# Designing an antibody Fv against a Timema Ig-like domain-containing protein

The target, an Ig-like domain-containing protein from Timema: MTLYLSTVSPGGSWQGISPMKGPNKGQGRGGTPTPPSTPSSLGCLPRKPPTFITPLRDIAVVSGQTARFECIVQAEPPPNVLWSKNGRIIENCQDYQIQYRNGVCRLTIPQAFPEDAGNYTCTATNMLGTIGSSGTLQVPGERRSVRKP

The starting Fv, its heavy (HC) and light (LC) chains each numbered sequentially: VH: DVQLQESGPSLVKPSQTLSLTCSVTGDSIKYSAWSWIRKFPGNRLEYMGYVSRSLYKVYNPSLKSRISITRDTSKNQYYLDLNSVTTEDTATYYCANLDEDYWGQGTLVTVSA VL: DIVLTQSPATLSVTPGNSVSLSCRASQSVIMFLHWYQQKSHESPRLLIKAASTRESGIPSRFSGSGSGTDFTLSINSVETEDFGMYFCQQSVKRPLTFGGGTKLEIK

The two are predicted to dock like this:
Amino acid sequence: MTLYLSTVSPGGSWQGISPMKGPNKGQGRGGTPTPPSTPSSLGCLPRKPPTFITPLRDIAVVSGQTARFECIVQAEPPPNVLWSKNGRIIENCQDYQIQYRNGVCRLTIPQAFPEDAGNYTCTATNMLGTIGSSGTLQVPGERRSVRKP
Amino acid sequence: DVQLQESGPSLVKPSQTLSLTCSVTGDSIKYSAWSWIRKFPGNRLEYMGYVSRSLYKVYNPSLKSRISITRDTSKNQYYLDLNSVTTEDTATYYCANLDEDYWGQGTLVTVSA
Amino acid sequence: DIVLTQSPATLSVTPGNSVSLSCRASQSVIMFLHWYQQKSHESPRLLIKAASTRESGIPSRFSGSGSGTDFTLSINSVETEDFGMYFCQQSVKRPLTFGGGTKLEIK
């Protein structure tokens, strides 16, 4: 899966994914009823909206250490997966490494700093629906107005 | 509180390089990505590009051969250089951190002979 | 590039009335559509992120809705401080693009 980077300022990326964070976040929301036309006569696997088998969890790391989010999504056809921080799309780059393989969605921040703290969301979309799973990152320390280089 | 302030010439001649500075106070630029956006007469906004905390750069393809964004963490500043300007580059230029919704006040740059 | 078409170009309203501003994308942006306000002589200010999430400090009279290609910013009971330009912006595909804007002005 290729994560489609939509923000030209990855360090300035925020997206509000919160409409998908209702009381049942990270779980098979909207995936129960199948359309009457599934499966097709073409012998394809039954179509299925995205659901999270393993949702994101909150994590905390010491400043300068690696932060890693992982979730597992199930969908047919395979979903397009996007990562966001505080509602803004994260670009795959040296600072925010994004990987997807066989339903395993991973975001790695090789060196996390207090500025990386926030709400991270993995959003999975296919033709049958969109679902998100969120987790918070905590990185203790001072940020913004008083910084220690 | 974080403040961003653009500085540089308000008038640039065609074919020259437009060079702007964004001075950031109240936050270190070292740990974030920093962007340039411009607004043309008639209120059209164009995203120009950014420099990341690892010095990776992403530019709008329409500007790729002409644009350079760099930074100097010792001065807590980042810069825009736009080469070979024409009158179509007349715009108000903003520096910004889109992640935090920090914007400078904008600086009008007029390109004319 | 993803083109964002905002309508109407200008919207005249009497304070106290409600309005809706439209943004239509040339291809799906899922929910990664943001709304900015820019008043005269000010920088843009983020109002709504990801279609419907109000940014911290934004009054509850602002709300956003939509997904895919059709999005709406609603302002319930417009106040005099709300007049100015409103821009939508997508963040799903490079380059980032903005809509052409809607000017909200006093009737």
């Amino acid at each position: 899966m290729t994560l489609y980077l939509s923000t030209v300022s990855p360090g300035g990326s925020w997206q509000g994914i919160s409409p998908m964070k209702g009381p049942n976040k990270g779980q098979g929301r909207g995936g129960t009823p199948t359309p009457p036309s599934t499966p097709s006569s073409l012998g394809c696997l039954p179509r299925k909206p995205p659901t999270f088998i393993t949702p994101l969890r909150d994590i905390a790391v010491v400043s300068g250490q690696t932060a890693r989010f992982e979730c597992i999504v199930q969908a047919e056809p395979p979903p397009n997966v996007l990562w966001s921080k505080n509602g803004r799309i994260i670009e795959n780059c040296q600072d925010y490494q994004i990987q997807y393989r066989n339903g395993v969605c991973r975001l790695t921040i090789p060196q996390a700093f207090p500025e990386d703290a926030g709400n991270y969301t993995c959003t999975a979309t296919n033709m049958l629906g969109t679902i998100g799973s969120s987790g918070t990152l905590q990185v203790p320390g001072e940020r913004r107005s008083v910084r220690k280089p | 509180d974080v403040q961003l302030q653009e500085s540089g010439p308000s008038l640039v001649k065609p074919s020259q390089t437009l060079s702007l500075t964004c001075s950031v106070t109240g936050d270190s630029i070292k740990y974030s990505a920093w962007s340039w956006i411009r607004k043309f007469p008639g209120n059209r906004l164009e995203y120009m590009g950014y420099v990341s905390r690892s010095l990776y750069k992403v530019y709008n393809p329409s500007l790729k051969s002409r644009i350079s964004i760099t930074r100097d963490t010792s001065k807590n500043q980042y810069y825009l250089d736009l080469n070979s300007v024409t009158t179509e580059d007349t715009a108000t230029y903003y520096c910004a951190n889109l992640d935090e919704d920090y914007w400078g006040q904008g600086t009008l740059v007029t390109v004319s002979a | 590039d993803i083109v964002l078409t905002q309508s109407p170009a200008t919207l005249s309203v009497t304070p106290g009335n409600s309005v809706s501003l439209s943004c239509r994308a040339s291809q799906s942006v899922i929910m990664f559509l943001h709304w900015y306000q820019q008043k005269s002589h000010e920088s843009p200010r983020l109002l709504i992120k990801a279609a419907s999430t109000r940014e911290s400090g934004i009054p509850s009279r602002f709300s956003g809705s939509g997904s895919g290609t059709d999005f709406t910013l609603s302002i319930n009971s417009v106040e005099t401080e709300d007049f100015g330009m409103y821009f939508c912006q997508q963040s799903v595909k490079r380059p980032l693009t903005f809509g052409g804007g809607t000017k909200l002005e006093i009737k």

All structures here, and all verdicts on whether binding rises, falls or holds, are computed rather than measured.

## 1. HC V58N

Problem: Weaker or stronger: the binder with HC V58N?

Solution: Stronger, by prediction. In CDR-H2, valine only grazes target E91, whereas asparagine hydrogen-bonds to it in a shifted pose. An amide can donate to a carboxylate, which plausibly explains the gain. This mutant becomes the working design.

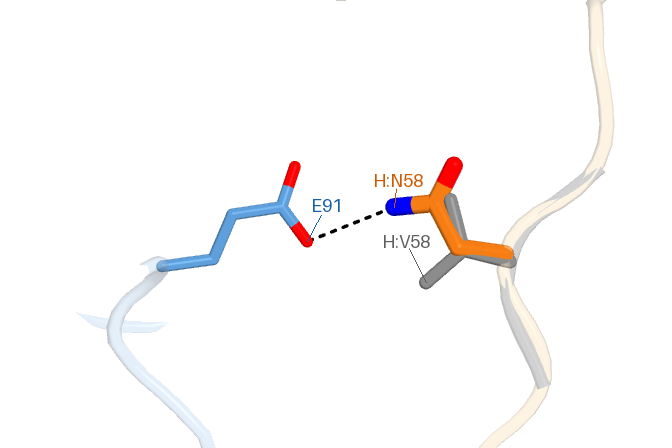
HC V58N near target E91, with the old binder laid onto the new pose, the old side chain gray, the new orange and the target blue. Throughout, dashed lines are the polar contacts of just the one model drawn; a bond that most other predictions lack is treated as absent in the text.

## 2. HC S52G

Problem: Give me a call on HC S52G: keep, cut, or indifferent?

Solution: Cut; predicted binding worsens. The CDR-H2 serine hydrogen-bonds to target D95, while glycine makes no lasting contact. The pose shifts, costing HC Y50 its bond to target E91 and LC K49 its packing against target N86. Glycine's backbone flexibility may matter more than the missing hydroxyl.

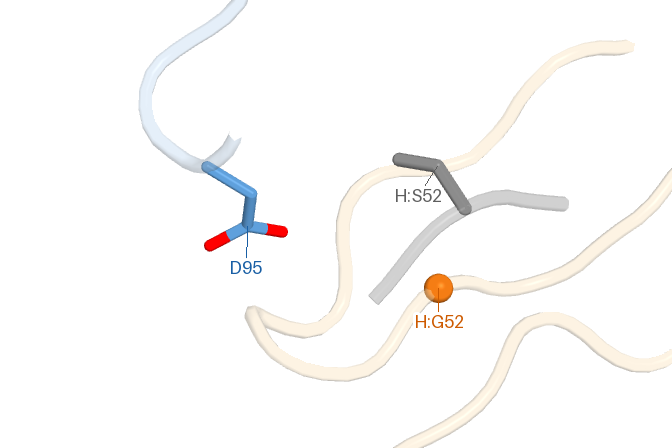
HC S52G beside target D95.

## 3. HC S28T, HC R53K, LC K93R

Problem: May I ask whether HC S28T, HC R53K and LC K93R together are bad news for binding?

Solution: No, they are predicted good news, and all join the working design. In a shifted pose, HC K53 keeps arginine's salt bridge to target D116 and hydrogen bond to the target Q111 backbone, but loses the bridge to target D95 and packing against target F113. HC T28 only brushes target R144, where serine packs, and neither residue at LC 93 makes steady contact. These contacts do not explain the gain, and no single change can claim it.

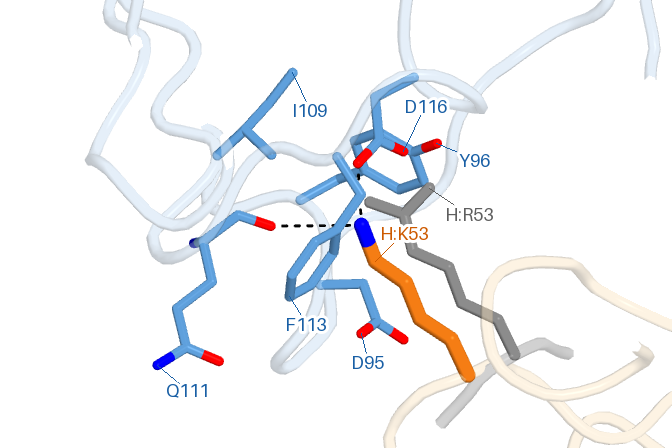
HC R53K among target D95, Q111, F113 and D116.

## 4. HC Y50N

Problem: Weaker or stronger: the binder with HC Y50N?

Solution: Much weaker in the model, so the tyrosine stays. It hydrogen-bonds from CDR-H2 to target E91, which asparagine seems too short to reach. The pose moves and HC N58 loses its own bond to that glutamate, suggesting that the two donors work together.

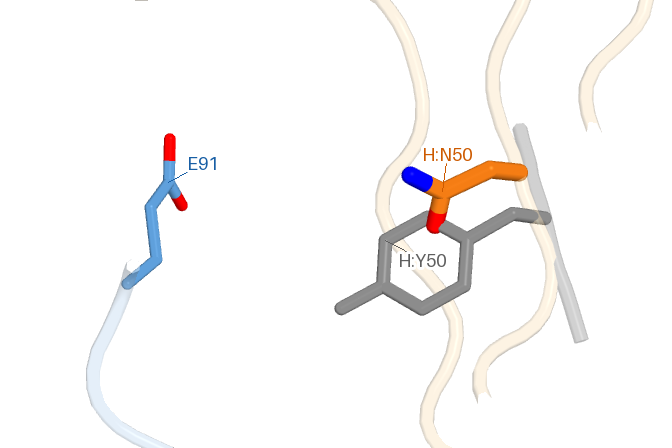
HC Y50N beside target E91.

## 5. HC Y50N, HC Y56R, HC D99E

Problem: Keep, cut, or indifferent: HC Y50N with HC Y56R and HC D99E?

Solution: Cut; computed binding worsens sharply. In the working design both tyrosines hydrogen-bond to target E91, and HC D99 skims target R88. The mutant cannot be placed reliably, so its contacts are unknown. HC Y50N is damaging alone and may suffice to explain this.

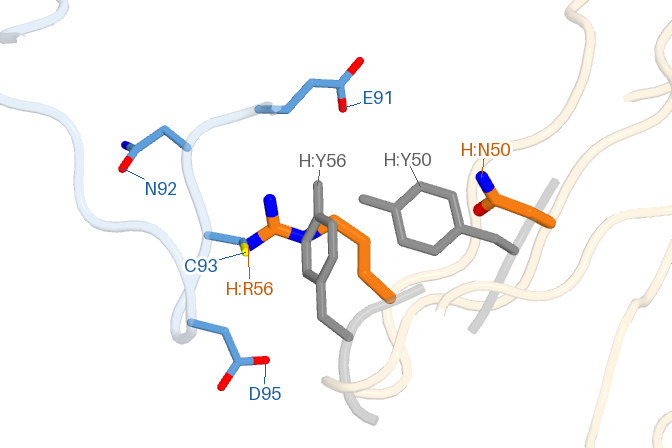
HC Y56R and HC Y50N near target E91, N92, C93 and D95.

## 6. LC S91W

Problem: Is LC S91W bad news for binding?

Solution: Neither good nor bad, by prediction, and it is not adopted. Like serine, tryptophan at this CDR-L3 position only brushes target R88 and I89. CDR-H3 gains polar contacts with target K85 and R144, while LC R94 stops packing against target E91. Bulk alone appears to offer little here.

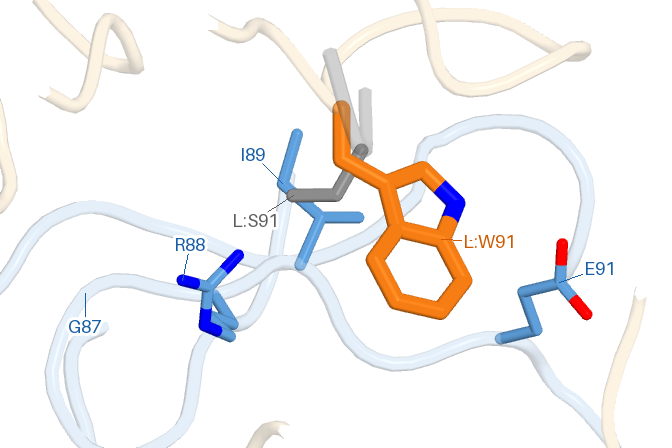
LC S91W near target G87, R88, I89 and E91.

## 7. HC D27W

Problem: Weaker or stronger with HC D27W?

Solution: Neither, as modelled, so aspartate stays. This CDR-H1 residue sits near the like charge of target E115. Tryptophan instead rests against target E115 and R144, and in the shifted pose the HC L98 backbone gains a hydrogen bond to target R88. The contacts look better, leaving the flat result unexplained.

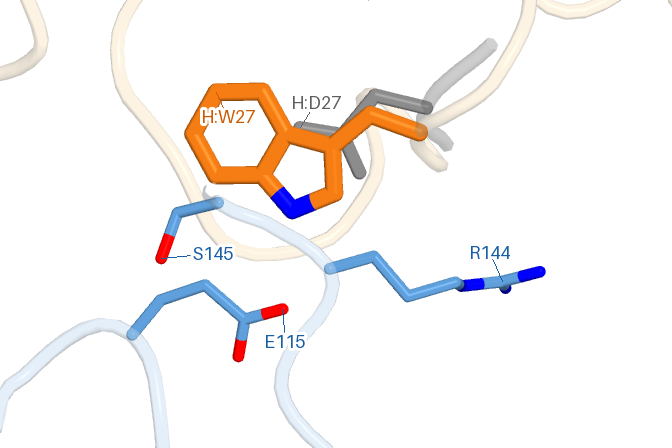
HC D27W near target E115, R144 and S145.

## 8. LC S91D

Problem: Your call on LC S91D: keep, cut, or indifferent?

Solution: Keep; predicted binding improves greatly, giving a new working design. Where serine makes glancing contact, aspartate forms a salt bridge with target R88, hydrogen-bonds to the target I89 backbone and packs against that residue. Elsewhere, HC T28 meets target V146 and HC S54 gains contacts with target Q94. Since tryptophan brings no gain here, a compact, complementary charge is the likely reason.

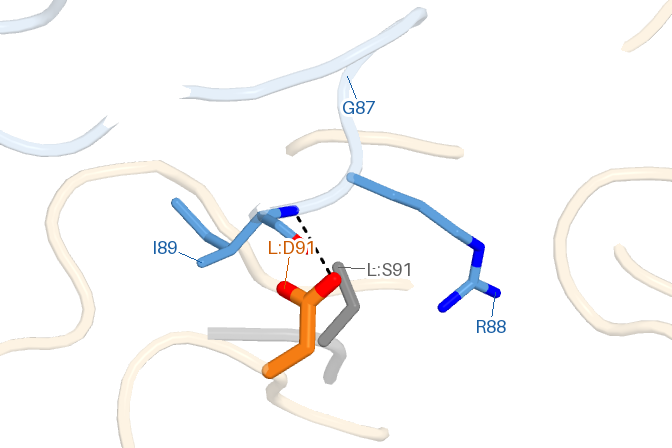
LC S91D beside target G87, R88 and I89.

## 9. HC Y102N

Problem: Would you say HC Y102N is bad news for binding?

Solution: No, it is computed to be neutral, and tyrosine remains. Neither side chain at this CDR-H3 position holds on to the target, which probably explains the tolerance. HC T28 loses its packing against target V146 without evident cost.

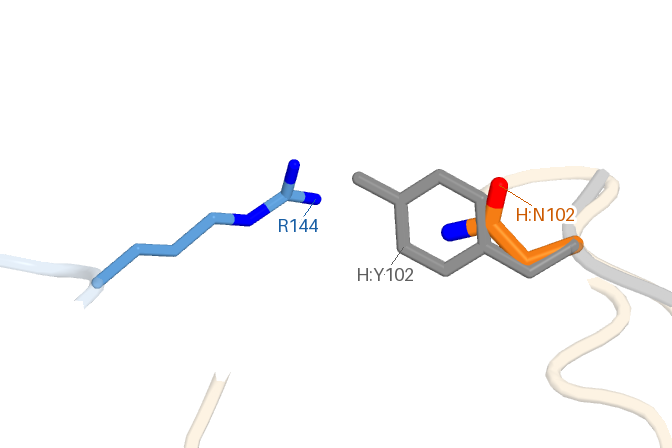
HC Y102N with target R144.

## 10. HC Y31D, HC S54H, LC R94I

Problem: Weaker or stronger: the binder with HC Y31D, HC S54H and LC R94I?

Solution: Far weaker, by prediction, and the mutant is dropped. In the working design, HC Y31 lies against target F113 and E115, HC S54 hydrogen-bonds to target Q94 and D95, and LC R94 pairs with target E91. No trustworthy pose emerges for the mutant. Aspartate might repel target E115, or histidine might crowd a snug site, but the blame cannot be divided.

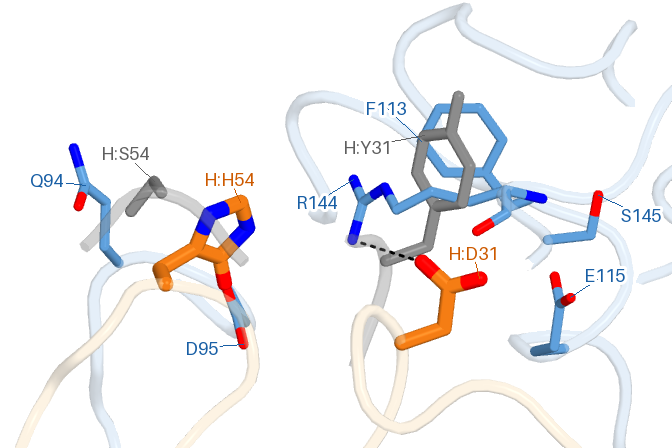
HC Y31D and HC S54H near target Q94, D95, F113 and E115.

## 11. LC R93K, LC R94M, LC L96I

Problem: Keep, cut, or indifferent: LC R93K, LC R94M and LC L96I?

Solution: Indifferent; modelled binding is flat, and the working design stands. Methionine gives up the salt bridge from LC R94 to target E91, and the pose shifts. The other two CDR-L3 positions make no stable contact before or after. The bridge may be dispensable because CDR-H2 already supplies that glutamate with partners.

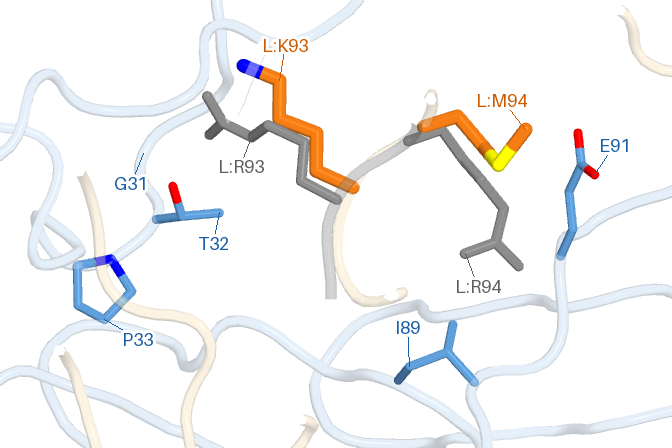
LC R94M and LC R93K with target G31, T32, P33, I89 and E91.

## 12. HC D27Q

Problem: If you don't mind my asking, is HC D27Q bad news for binding?

Solution: Neither good nor bad is the prediction, so it is left out. Glutamine removes the like charge near target E115, but trades packing against target R144 for a light touch as the pose moves. Taken with tryptophan, this suggests that the repulsion costs little.

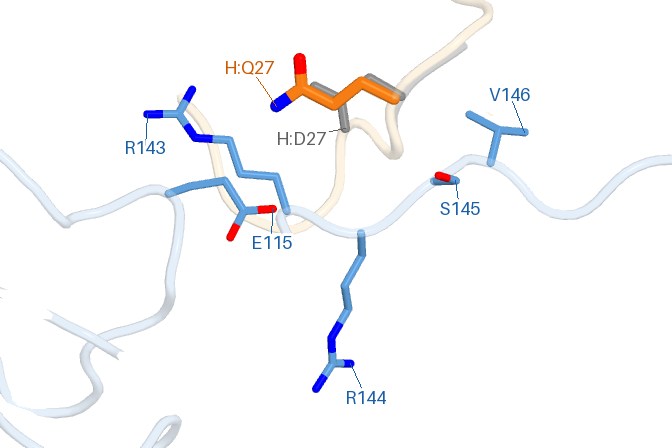
HC D27Q near target E115 and R143 through V146.

## 13. LC V92I

Problem: Weaker or stronger with LC V92I?

Solution: Neither, in the computation, and valine is retained. From CDR-L3, valine skirts target L82 and I89, while the longer isoleucine settles against target L82. LC A50 also gains packing against target G87. The added contact is apparently too modest to matter.

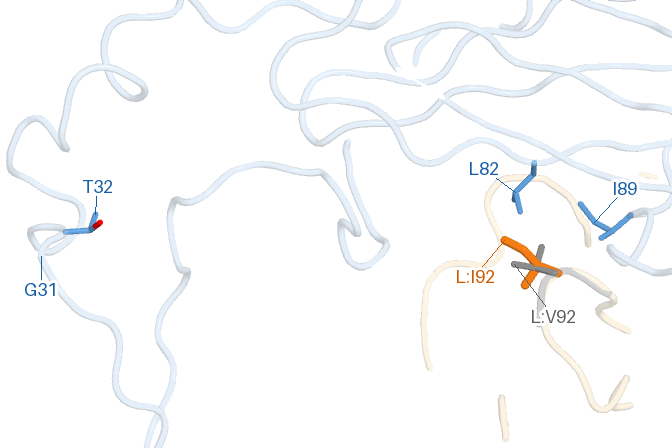
LC V92I with target G31, T32, L82 and I89.

## 14. HC S32Y, HC Y102R, LC D91V

Problem: Give me a call on HC S32Y, HC Y102R and LC D91V: keep, cut, or indifferent?

Solution: Cut; predicted binding falls steeply. Valine at LC 91 forfeits the salt bridge to target R88 and the bond to the target I89 backbone. HC Y32 packs against target E115, which serine hardly reaches, and hydrogen-bonds to target R143, while HC 102 stays unengaged. The pose shifts, and HC K53 loses its bond to target Q111. Losing the aspartate is the likeliest cause, though this mutant does not isolate it.

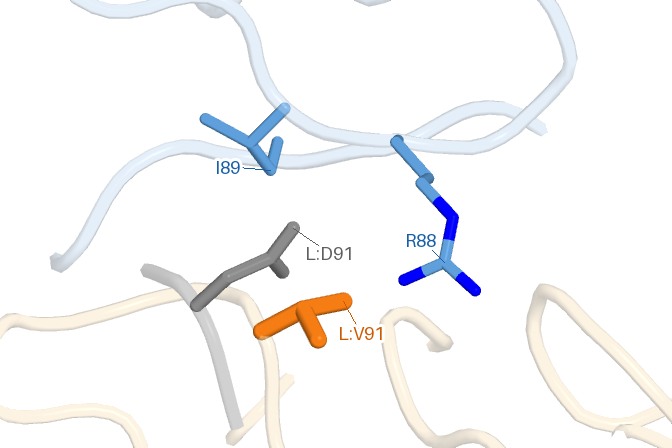
LC D91V beside target R88 and I89.

## 15. HC S52A

Problem: May I ask whether HC S52A is bad news for binding?

Solution: No, binding is expected to hold level, and serine stays. Alanine only grazes target D95, losing serine's hydrogen bond, and the shifted pose thins contacts with target Q94 and V146. Since glycine hurts in an earlier working design, a small side chain that restrains the loop may matter more than the bond.

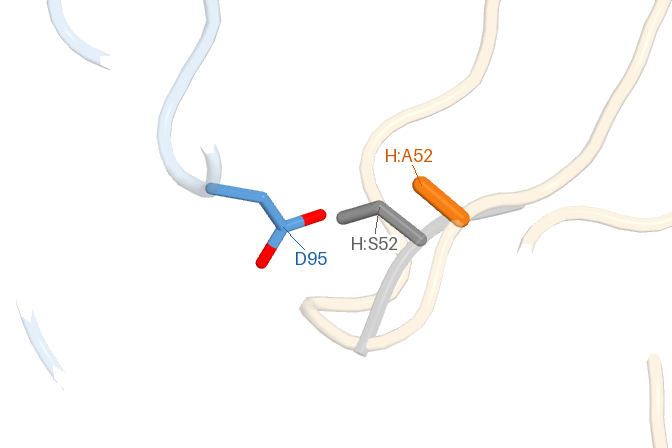
HC S52A beside target D95.

## What this target wants

The best design carries HC S28T, HC R53K, HC V58N, LC S91D and LC K93R, and is predicted to bind far better than the start, with a confidently modelled interface.

Its sequence: VH: DVQLQESGPSLVKPSQTLSLTCSVTGDTIKYSAWSWIRKFPGNRLEYMGYVSKSLYKNYNPSLKSRISITRDTSKNQYYLDLNSVTTEDTATYYCANLDEDYWGQGTLVTVSA VL: DIVLTQSPATLSVTPGNSVSLSCRASQSVIMFLHWYQQKSHESPRLLIKAASTRESGIPSRFSGSGSGTDFTLSINSVETEDFGMYFCQQDVRRPLTFGGGTKLEIK

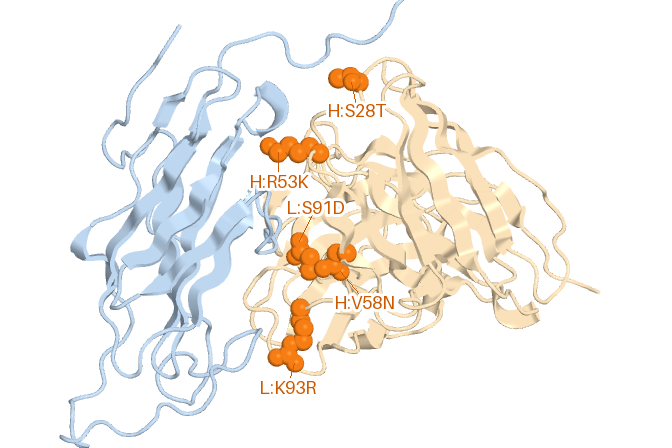
The whole final complex, target pale blue and binder pale orange, with side chains that differ from the start as orange spheres.

The predictions favor well-matched polar partners for two target residues. Target R88 is best served by aspartate at LC 91, supported by LC H34, LC Y36, LC Q89 and the HC L98 backbone. Target E91 favors hydrogen-bond donors that reach it: HC Y50 and HC N58, joined by HC Y56.

Around these, the models favor serine or alanine at HC 52. They also retain the small, polar HC S54 at target Q94 and D95, the positive HC K53 at target D116 and the aromatic HC Y31 at target F113, though none of these three is tested alone.

Extra bulk at HC 27, LC 91 or LC 92 brings no predicted gain. The predictions advise against glycine at HC 52, shortening HC Y50 and combinations that remove the charge at LC 91.